Designing a nanobody against a hemerythrin domain-containing protein

The target is a hemerythrin domain-containing protein from an uncultured Jatrophihabitans species, and its sequence may represent a single domain.

Target sequence: MSEYEITSLVMTEHDSFRRAFADLGEADDLEKAWGELADRLEVHAVAEERLFYPVLADEADDGVADGKAAVREHNDIRQAVRAVADHEPGADSWWAAVGQAQQVNGDHMAEEEREFIPEFKEAVDSERRDELGLEWLKLHDEHEHAAGLTGDDADPQTVVDTDAPV

Starting nanobody (VHH): QVQLVESGGGLVRPGGSLRLSCAASGSTVRFVRMGWYRQAPGKQRELVARIITERYIRYADSVKGRFTISRDNAKNAVYLQMNSLKPEDTAVYYCNAKEDFFTPEEYWGQGTQVTVSS

Here is the predicted structure of the unmutated complex.
């Protein structure tokens, strides 16, 4: 089931965010569409912090440093997403804030795709990536619409010190 | 065009059993999640059971131990075995399928009536 291994799922989800940001201006209800996207961004960050970065930290030569950098970038995304709420949906300032969140998220995704995902694939075999893929799907099911998630910043050291889930 | 078609509903006495089936037509794409919801008159639709794989199944507390969900990926089908039925289980049961977690789109069947009555 290599299509559902964790790195493929991350890549597919990244592409879905690119489409969601691009399509946001065509939504019938901007506030609802943005809220759904923001929830998905948070679930994705948590999934990586629980399932991807602890494993990267354990298995890859630069995994601890890379994991800490990634969590700080997740917090930058969280900060940019929170800032959108300071503006009236649809106003020029609201779109500027959404654009900032898009840029911060896009830069982070590109770094993961260019560096951290290849590093993960070299360090973690396909069977383990398949098991982590199942855990990824479970986490998305359990936290659909960000249910049970606070959106608070994560501590980089705590994430990289977390025991690997499988 | 994906369509979900439920079957297996009906009238049954308390303590009886029914087996619901739902098949997706118009698609060969595997769904990440399939499940069953129900809605009684005057109540909100509620989760009954959903399944990603046999290693990940969720049940509503009210049906645990009485209902069993399963799926057949080759047939794009999901099943609900309902045992020890109670009058409180009376509702329209809806099949639900989600292609992936990346879009808000879900597919719903039109529902099948389950009535548990003396």
């Amino acid at each position: 089931m290599s299509e559902y291994e964790i790195t493929s799922l991350v890549m597919t989800e990244h592409d879905s965010f690119r489409r969601a940001f691009a399509d946001l201006g065509e939504a019938d209800d901007l506030e609802k569409a943005w809220g759904e996207l923001a929830d998905r961004l948070e679930v994705h960050a948590v999934a990586e912090e629980r399932l991807f970065y602890p494993v990267l930290a354990d298995e890859a030569d630069d995994g601890v440093a890379d994991g800490k950098a990634a969590v700080r970038e997740h917090n930058d995304i969280r900060q940019a997403v929170r800032a959108v709420a300071d503006h009236e949906p649809g106003a020029d300032s609201w779109w500027a804030a959404v654009g900032q969140a898009q840029q911060v998220n896009g830069d982070h995704m590109a770094e993961e795709e260019r560096e951290f995902i290849p590093e993960f694939k070299e360090a973690v075999d396909s069977e383990r990536r398949d098991e982590l893929g199942l855990e990824w799907l479970k986490l998305h099911d359990e936290h659909e619409h960000a249910a049970g998630l606070t959106g608070d910043d994560a501590d980089p050291q705590t994430v990289v010190d977390t025991d690997a889930p499988v | 065009q994906v369509q979900l078609v439920e079957s297996g509903g009906g009238l049954v006495r308390p303590g009886g059993s029914l087996r619901l089936s739902c098949a997706a037509s118009g698609s060969t794409v595997r769904f990440v999640r399939m499940g069953w919801y129900r809605q009684a008159p005057g109540k909100q639709r509620e989760l009954v059971a959903r399944i990603i794989t046999e290693r990940y199944i969720r049940y509503a507390d009210s049906v645990k131990g009485r209902f069993t969900i399963s799926r057949d990926n080759a047939k794009n089908a999901v099943y609900l075995q309902m045992n020890s039925l109670k009058p409180e289980d009376t509702a329209v049961y809806y099949c639900n399928a989600k292609e992936d977690f990346f879009t808000p789109e879900e597919y719903w069947g039109q529902g099948t009536q389950v009535t548990v009555s003396s």

Residues are numbered sequentially along each chain, without an antibody numbering scheme. The site is mostly helical, with Leu9, Thr12, Glu13, Ser16 and Arg40 from the early part of the target chain and a stretch from Asp130 to Glu142 near its end. Tyr4 and Glu144 lie in loops.

All structures here are computed, and every change in binding reflects a prediction model's rating of the interface rather than a measurement. Each design is compared with the working design, the best found up to that point. Mutations always refer to the nanobody.

1. What does Arg33Lys do in CDR1? It is predicted to be neutral. Arg33 forms salt bridges with the target's Asp141 and Glu144, and lysine keeps both, so either positive side chain seems to serve. Elsewhere, the nanobody's Arg55 trades target Glu131 for Asp130, and its Lys98 loses a salt bridge to Glu144. The starting sequence remains the working design.

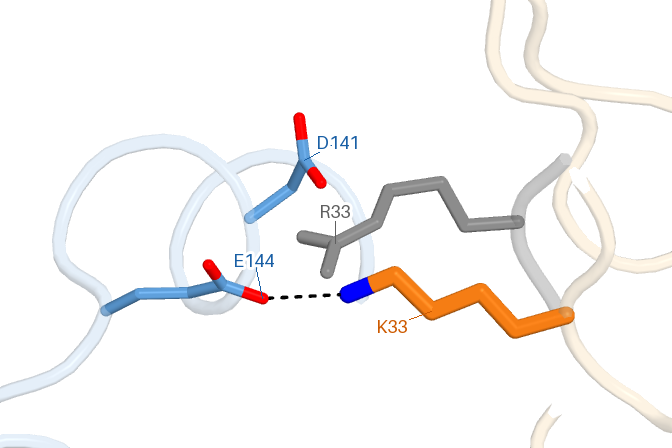
Arg33Lys beside target Asp141 and Glu144, with the old side chain gray, the new one orange and target residues blue. Here and below, any dashes link polar atoms that lie close in one sampled model; only those that persist from model to model count as bonds in the text.

2. How does Phe101Trp fare in CDR3? It is expected to hurt. The phenylalanine packs against target Leu137, His140 and Asp141, whereas tryptophan keeps only Leu137. The larger ring probably cannot settle against this part of the helix, and the mutation is dropped.

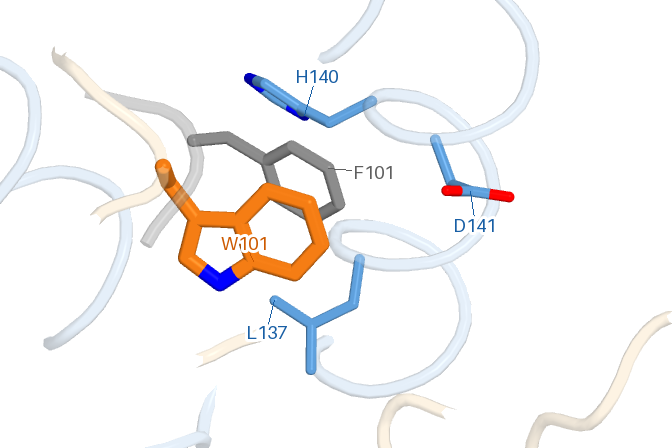
Phe101Trp with target Leu137, His140 and Asp141.

3. What happens with Val32Trp in CDR1? This design is expected to be a much weaker binder. Valine rests against target Leu137, a natural pairing of aliphatic side chains, while tryptophan finds no lasting contact. The nanobody's Lys98 also loses target Glu144, although Arg50 picks it up. The bulky ring likely does not fit where valine sat, and valine stays.

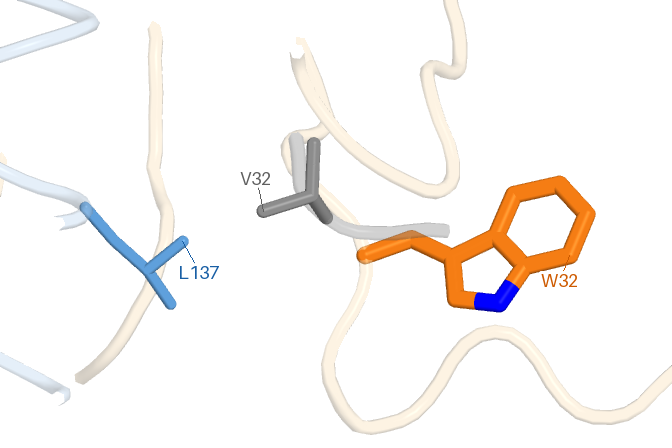
Val32Trp next to target Leu137.

4. What is the effect of Tyr56Arg in CDR2? It is predicted to be strongly deleterious. Tyr56 lies against target Lys138 and Asp141 and hydrogen-bonds to the latter. With arginine, the complex cannot be modelled reliably, so there are no new contacts to inspect. Arginine might seem a good partner for Asp141, but it would also bring positive charge close to Lys138. Tyrosine is retained.

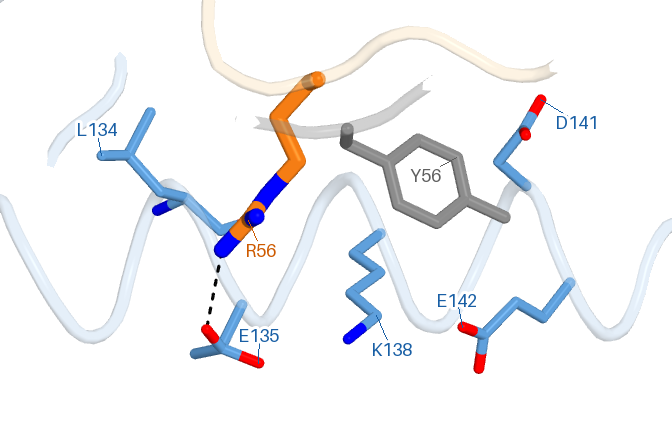
Tyr56Arg among target Leu134, Glu135, Lys138, Asp141 and Glu142.

5. How does Arg33Ser/Lys98Leu/Phe102Tyr compare? It is far inferior by the score and is discarded. In the working design, Arg33 pairs with target Asp141 and Glu144, and Lys98 in CDR3 also pairs with Glu144. Phe102, in the same loop, packs against target Thr12, Glu13 and Ser16 while its backbone hydrogen-bonds to Arg40. The variant has no trustworthy placement. Removing two positive charges or adding a hydroxyl to the packed ring could each contribute.

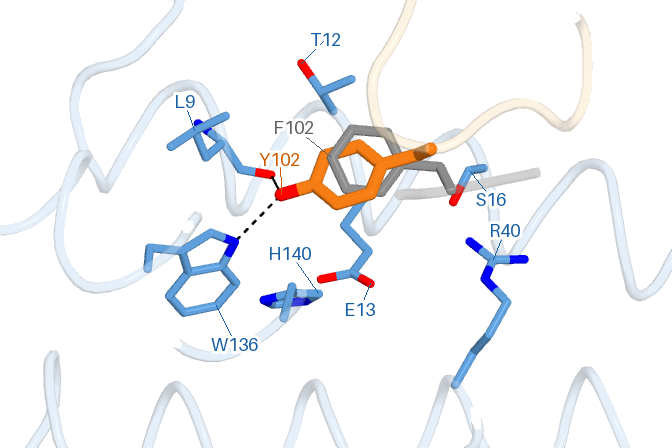
Phe102Tyr with target Leu9, Thr12, Glu13, Ser16, Arg40, Trp136 and His140.

6. What comes of Arg55Lys/Tyr56Ser/Phe102Trp? The combination is predicted to be neutral, leaving the working design unchanged. In CDR2, Arg55 pairs with target Glu131 and packs on Leu134, while lysine only grazes Leu134 and Lys138. Ser56 keeps Lys138 but gives up Asp141, as does the nanobody's Arg58. Trp102 preserves the phenylalanine's contacts. The contacts do not explain why these losses cost so little, but a small, uncharged residue at 56 is tolerated in this company.

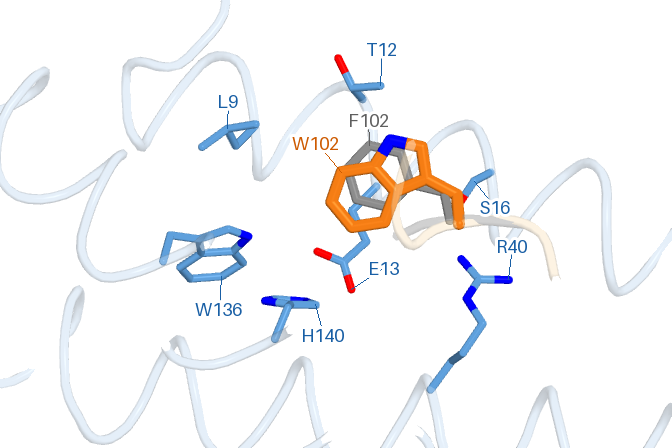
Phe102Trp with target Leu9, Thr12, Glu13, Ser16, Arg40, Trp136 and His140.

7. What about Tyr56Lys? A much weaker binder is expected, and the mutation is rejected. The tyrosine's contacts with target Lys138 and Asp141 give way to a complex too uncertain to interpret. Since arginine behaves alike and serine is tolerated in design 6, the likely problem is a long, positive side chain beside Lys138, more than the missing ring.

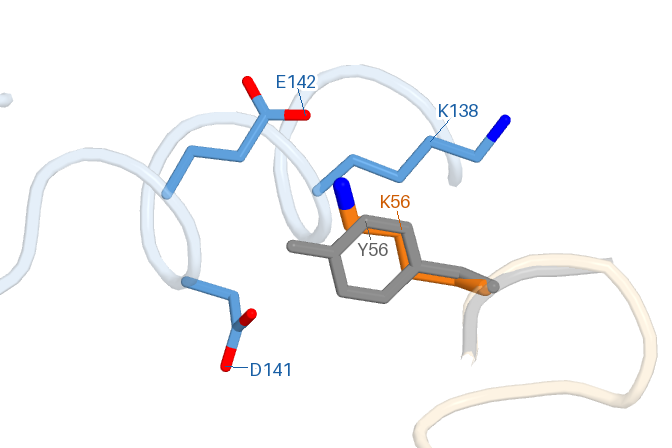
Tyr56Lys laid onto the earlier design's pose, with target Lys138, Asp141 and Glu142.

8. Where does Arg50His/Arg55His/Lys98Asn stand? It is inferior by the score and is set aside. In CDR2, Arg50 makes a salt bridge and a backbone hydrogen bond with target Asp141, whereas histidine keeps only a hydrogen bond. His55 loses target Glu131 and just brushes Leu134, and Asn98 no longer reaches Glu144. Histidine is mostly uncharged at neutral pH, so reduced attraction to this acidic surface is a plausible cause, though no single mutation can be blamed.

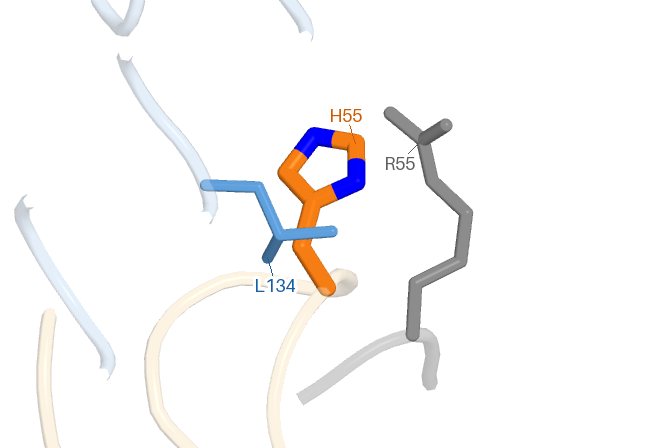
Arg55His near target Leu134, with the old binder laid onto the new pose.

9. How does Phe101Ile perform? It is predicted to be beneficial. Isoleucine only skims target Leu137, His140 and Asp141, where phenylalanine packed. Around it, the nanobody's Arg50 gains a salt bridge to Glu144, Thr53 reaches Tyr4, and Phe102 exchanges Ser16 for Leu9, though Tyr56 loses its hydrogen bond to Asp141. Together with the tryptophan result, this suggests that less bulk at 101 lets neighboring residues seat better. This becomes the working design.

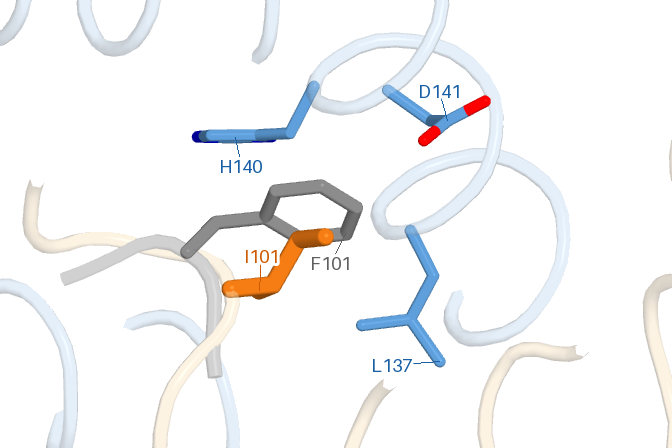
Phe101Ile with target Leu137, His140 and Asp141.

10. What follows from Thr53Tyr/Arg58Tyr/Asp100Lys? A stronger binder is expected, and all three mutations are carried forward. In CDR2, Thr53 touches only target Tyr4, while tyrosine also reaches Glu3 and Leu137. Tyr58 trades a salt bridge with target Asp141 for a light touch. In CDR3, Asp100 had grazed target Ser16, and lysine now sits near the like charge of Arg19. The nanobody's Tyr56 spreads onto Leu134 and Leu137, while Arg33 and Ile52 lose Asp141. Broader CDR2 packing may outweigh the electrostatic costs, but the individual effects are not separated.

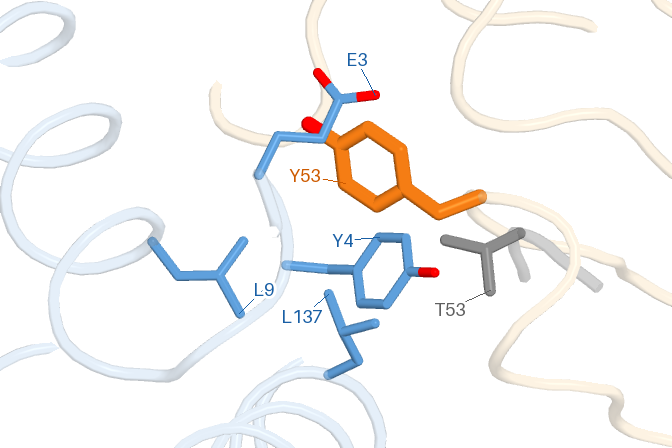
Thr53Tyr with target Glu3, Tyr4, Leu9 and Leu137.

11. What does Arg50Leu/Tyr58Val/Phe102Leu bring? It is expected to hurt badly and is not kept. Arg50 had bridged target Asp141 and Glu144, Tyr58 had brushed Asp141, and Phe102 had packed against Leu9, Thr12, Glu13, Trp136 and His140. The variant yields no dependable binding geometry. Leucine cannot form salt bridges or offer a flat ring, so two anchors may be weakened at once.

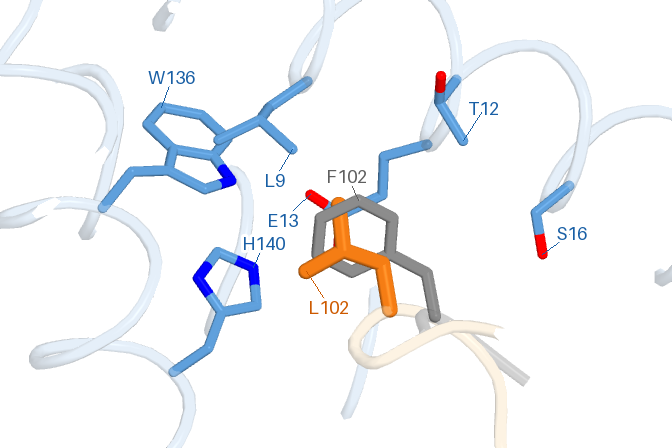
Phe102Leu with target Leu9, Thr12, Glu13, Ser16, Trp136 and His140.

12. How does Val29Thr/Glu54Pro/Pro104Gly turn out? It is about equal by the score and is not adopted. Position 29 in CDR1 makes no steady contact either way. In CDR2, proline packs on target Tyr4 where glutamate had no partner. In CDR3, Pro104 grazes target Glu36 and Arg40, and glycine grazes Arg19 instead. Framework Tyr37 and Leu47 gain target Glu144 and Asp141, respectively, but the nanobody's Arg33 loses Glu144, and Arg30 and Tyr53 lose Glu3. Gains and losses appear to cancel.

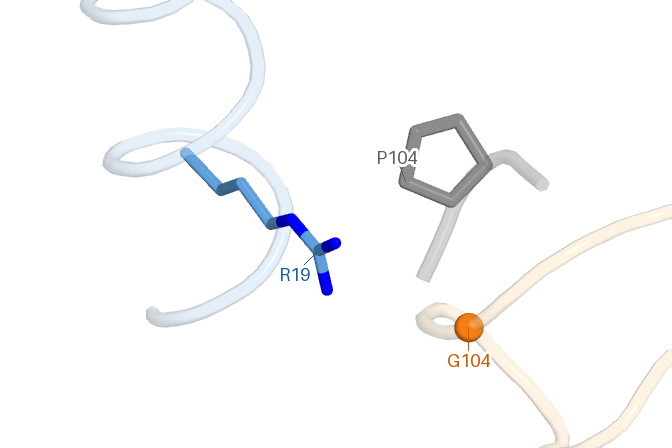
Pro104Gly near target Arg19, with the old binder laid onto the new pose.

13. What is the result of Val29Thr/Arg33Ala/Glu54Pro? It is superior by the score and becomes the working design. Thr29 again makes no steady contact, and Pro54 again meets target Tyr4. Alanine gives up Arg33's salt bridge to target Glu144. The nanobody shifts, with framework Tyr37 hydrogen-bonding to Glu144 and Leu47 packing on Asp141, while Arg30 and Tyr53 loosen from the target's N-terminus. Design 12 gains the same framework contacts, so they alone do not explain the improvement. Shortening residue 33, keeping Pro104, or both may make the difference.

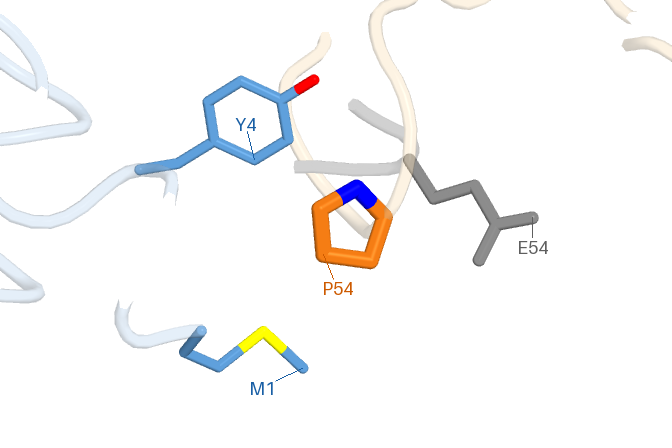
Glu54Pro with target Met1 and Tyr4.

14. How does Tyr56Glu/Tyr58Phe/Phe102Trp do? It is predicted to be highly deleterious and is dropped. Tyr56 now lies along target Leu134, Leu137, Lys138 and Asp141, hydrogen-bonding to Asp141 and to the backbone of Leu137 and Lys138. Tyr58 rests on Asp141, and Phe102 on Leu9, Thr12, Glu13 and His140. No credible arrangement emerges for the variant. Trp102 is tolerated in design 6 and Phe58 is conservative, so suspicion falls on Glu56, which would put negative charge beside Asp141, though it is not tested alone.

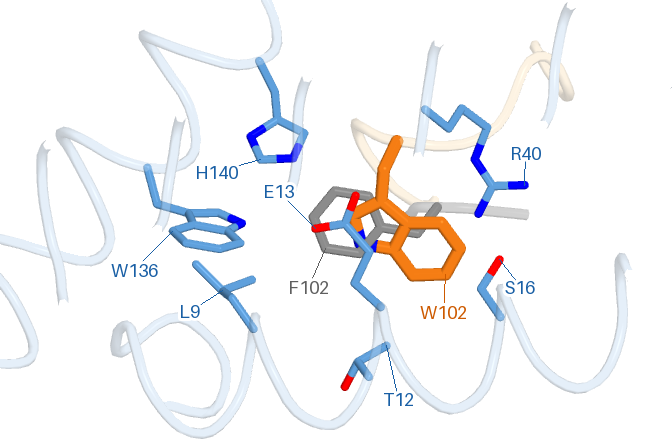
Phe102Trp with target Leu9, Thr12, Glu13, Ser16, Arg40, Trp136 and His140.

15. What changes with Val32Leu/Tyr53Leu/Phe102His? The design is expected to bind much more weakly and is not retained. Leu32 packs on target Tyr4, which valine only grazed, and position 53 touches Tyr4 lightly either way. His102 keeps the phenylalanine's packing partners, moves its backbone hydrogen bond from target Arg40 to Ser16, and adds a hydrogen bond to Trp136. The nanobody's Arg50 loses Glu144. These modest changes do not account for so large a drop, although burying a more polar ring at 102 may be costly.

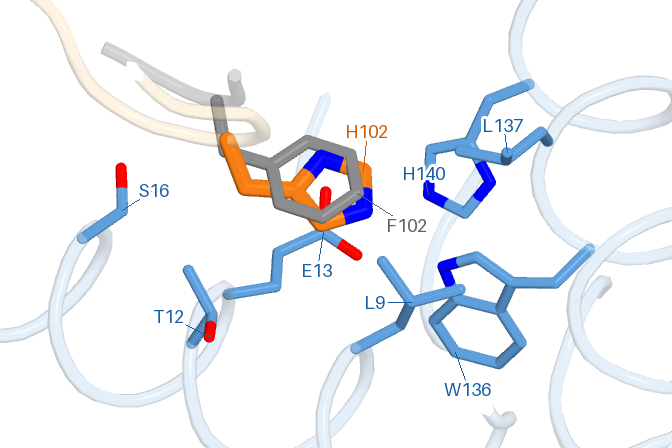
Phe102His with target Leu9, Thr12, Glu13, Ser16, Trp136, Leu137 and His140.

16. What does Arg55Ile do? It is expected to hurt greatly, so arginine stays. Isoleucine keeps target Leu134 and adds Tyr4 but cannot form the salt bridge to Glu131. Its neighbors also suffer: Pro54 leaves Tyr4, and Tyr56 loses Leu134 and its hydrogen bond to the Lys138 backbone. With lysine tolerated in design 6 and histidine part of the inferior design 8, this position seems to favor a long, positive side chain.

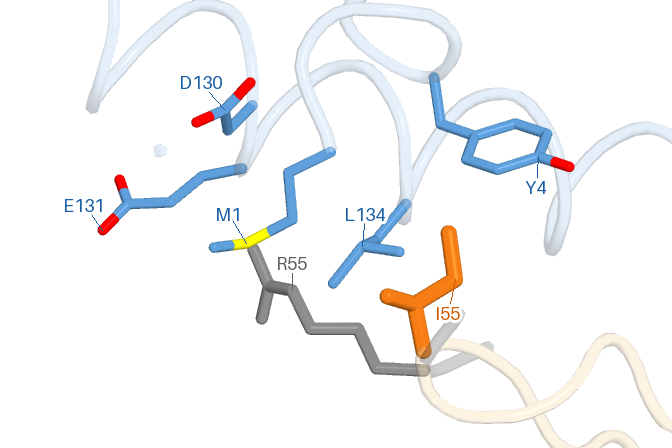
Arg55Ile with target Met1, Tyr4, Asp130, Glu131 and Leu134.

17. How does Tyr56Met/Tyr58Asp/Ile101Tyr compare? It is far inferior by the score and is discarded. Before the mutations, Tyr56 packs and hydrogen-bonds along the target helix, Tyr58 rests on target Asp141, and Ile101 on target Tyr4. Afterward, the nanobody cannot be placed with confidence. Methionine lacks the hydroxyl, aspartate would face a like charge, and tyrosine restores bulk at 101, so any of the three could contribute.

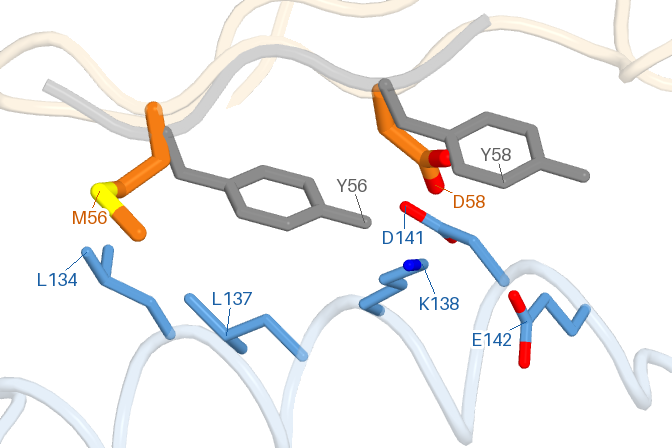
Tyr56Met/Tyr58Asp laid onto the earlier design's pose, with target Leu134, Leu137, Lys138, Asp141 and Glu142.

The best overall is design 13, which carries Val29Thr/Arg33Ala/Thr53Tyr/Glu54Pro/Arg58Tyr/Asp100Lys/Phe101Ile. It is far superior to the starting nanobody by the score, and its interface is predicted with confidence.

Final sequence: QVQLVESGGGLVRPGGSLRLSCAASGSTTRFVAMGWYRQAPGKQRELVARIIYPRYIYYADSVKGRFTISRDNAKNAVYLQMNSLKPEDTAVYYCNAKEKIFTPEEYWGQGTQVTVSS

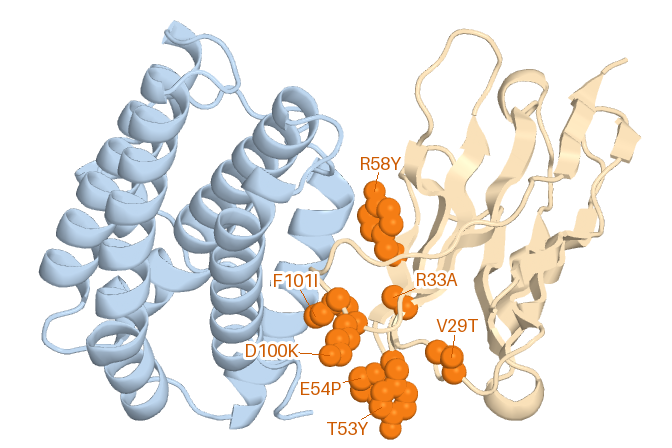
The final complex, with the target pale blue, the nanobody pale orange and side chains that differ from the start as orange spheres.

The predictions favor a binder that lays CDR2 along the target helix from Glu131 to Asp141. Arginine at nanobody position 50 pairs with target Asp141 and Glu144, and arginine at 55 with Glu131. Between these acidic ends, Ile52 covers target Leu137, while Tyr56 provides both a packing surface and hydrogen bonds. The nanobody's Tyr58 and framework Tyr37 and Leu47 add uncharged contacts around Asp141 and Glu144, so not every acidic residue needs another positive partner, and Arg33 is dispensable in this setting.

In CDR3, the predictions favor phenylalanine at 102 against target Leu9, Thr12, Glu13 and His140, with its backbone bonded to Arg40, and a compact isoleucine at 101, which joins Pro54 on target Tyr4. The clearest things to avoid are tryptophan at 32 or 101, arginine or lysine at 56, and isoleucine at 55. Acidic residues at 56 or 58, loss of Arg50, and leucine, histidine or tyrosine at 102 also appear unfavorable, though that evidence comes only from combined mutations.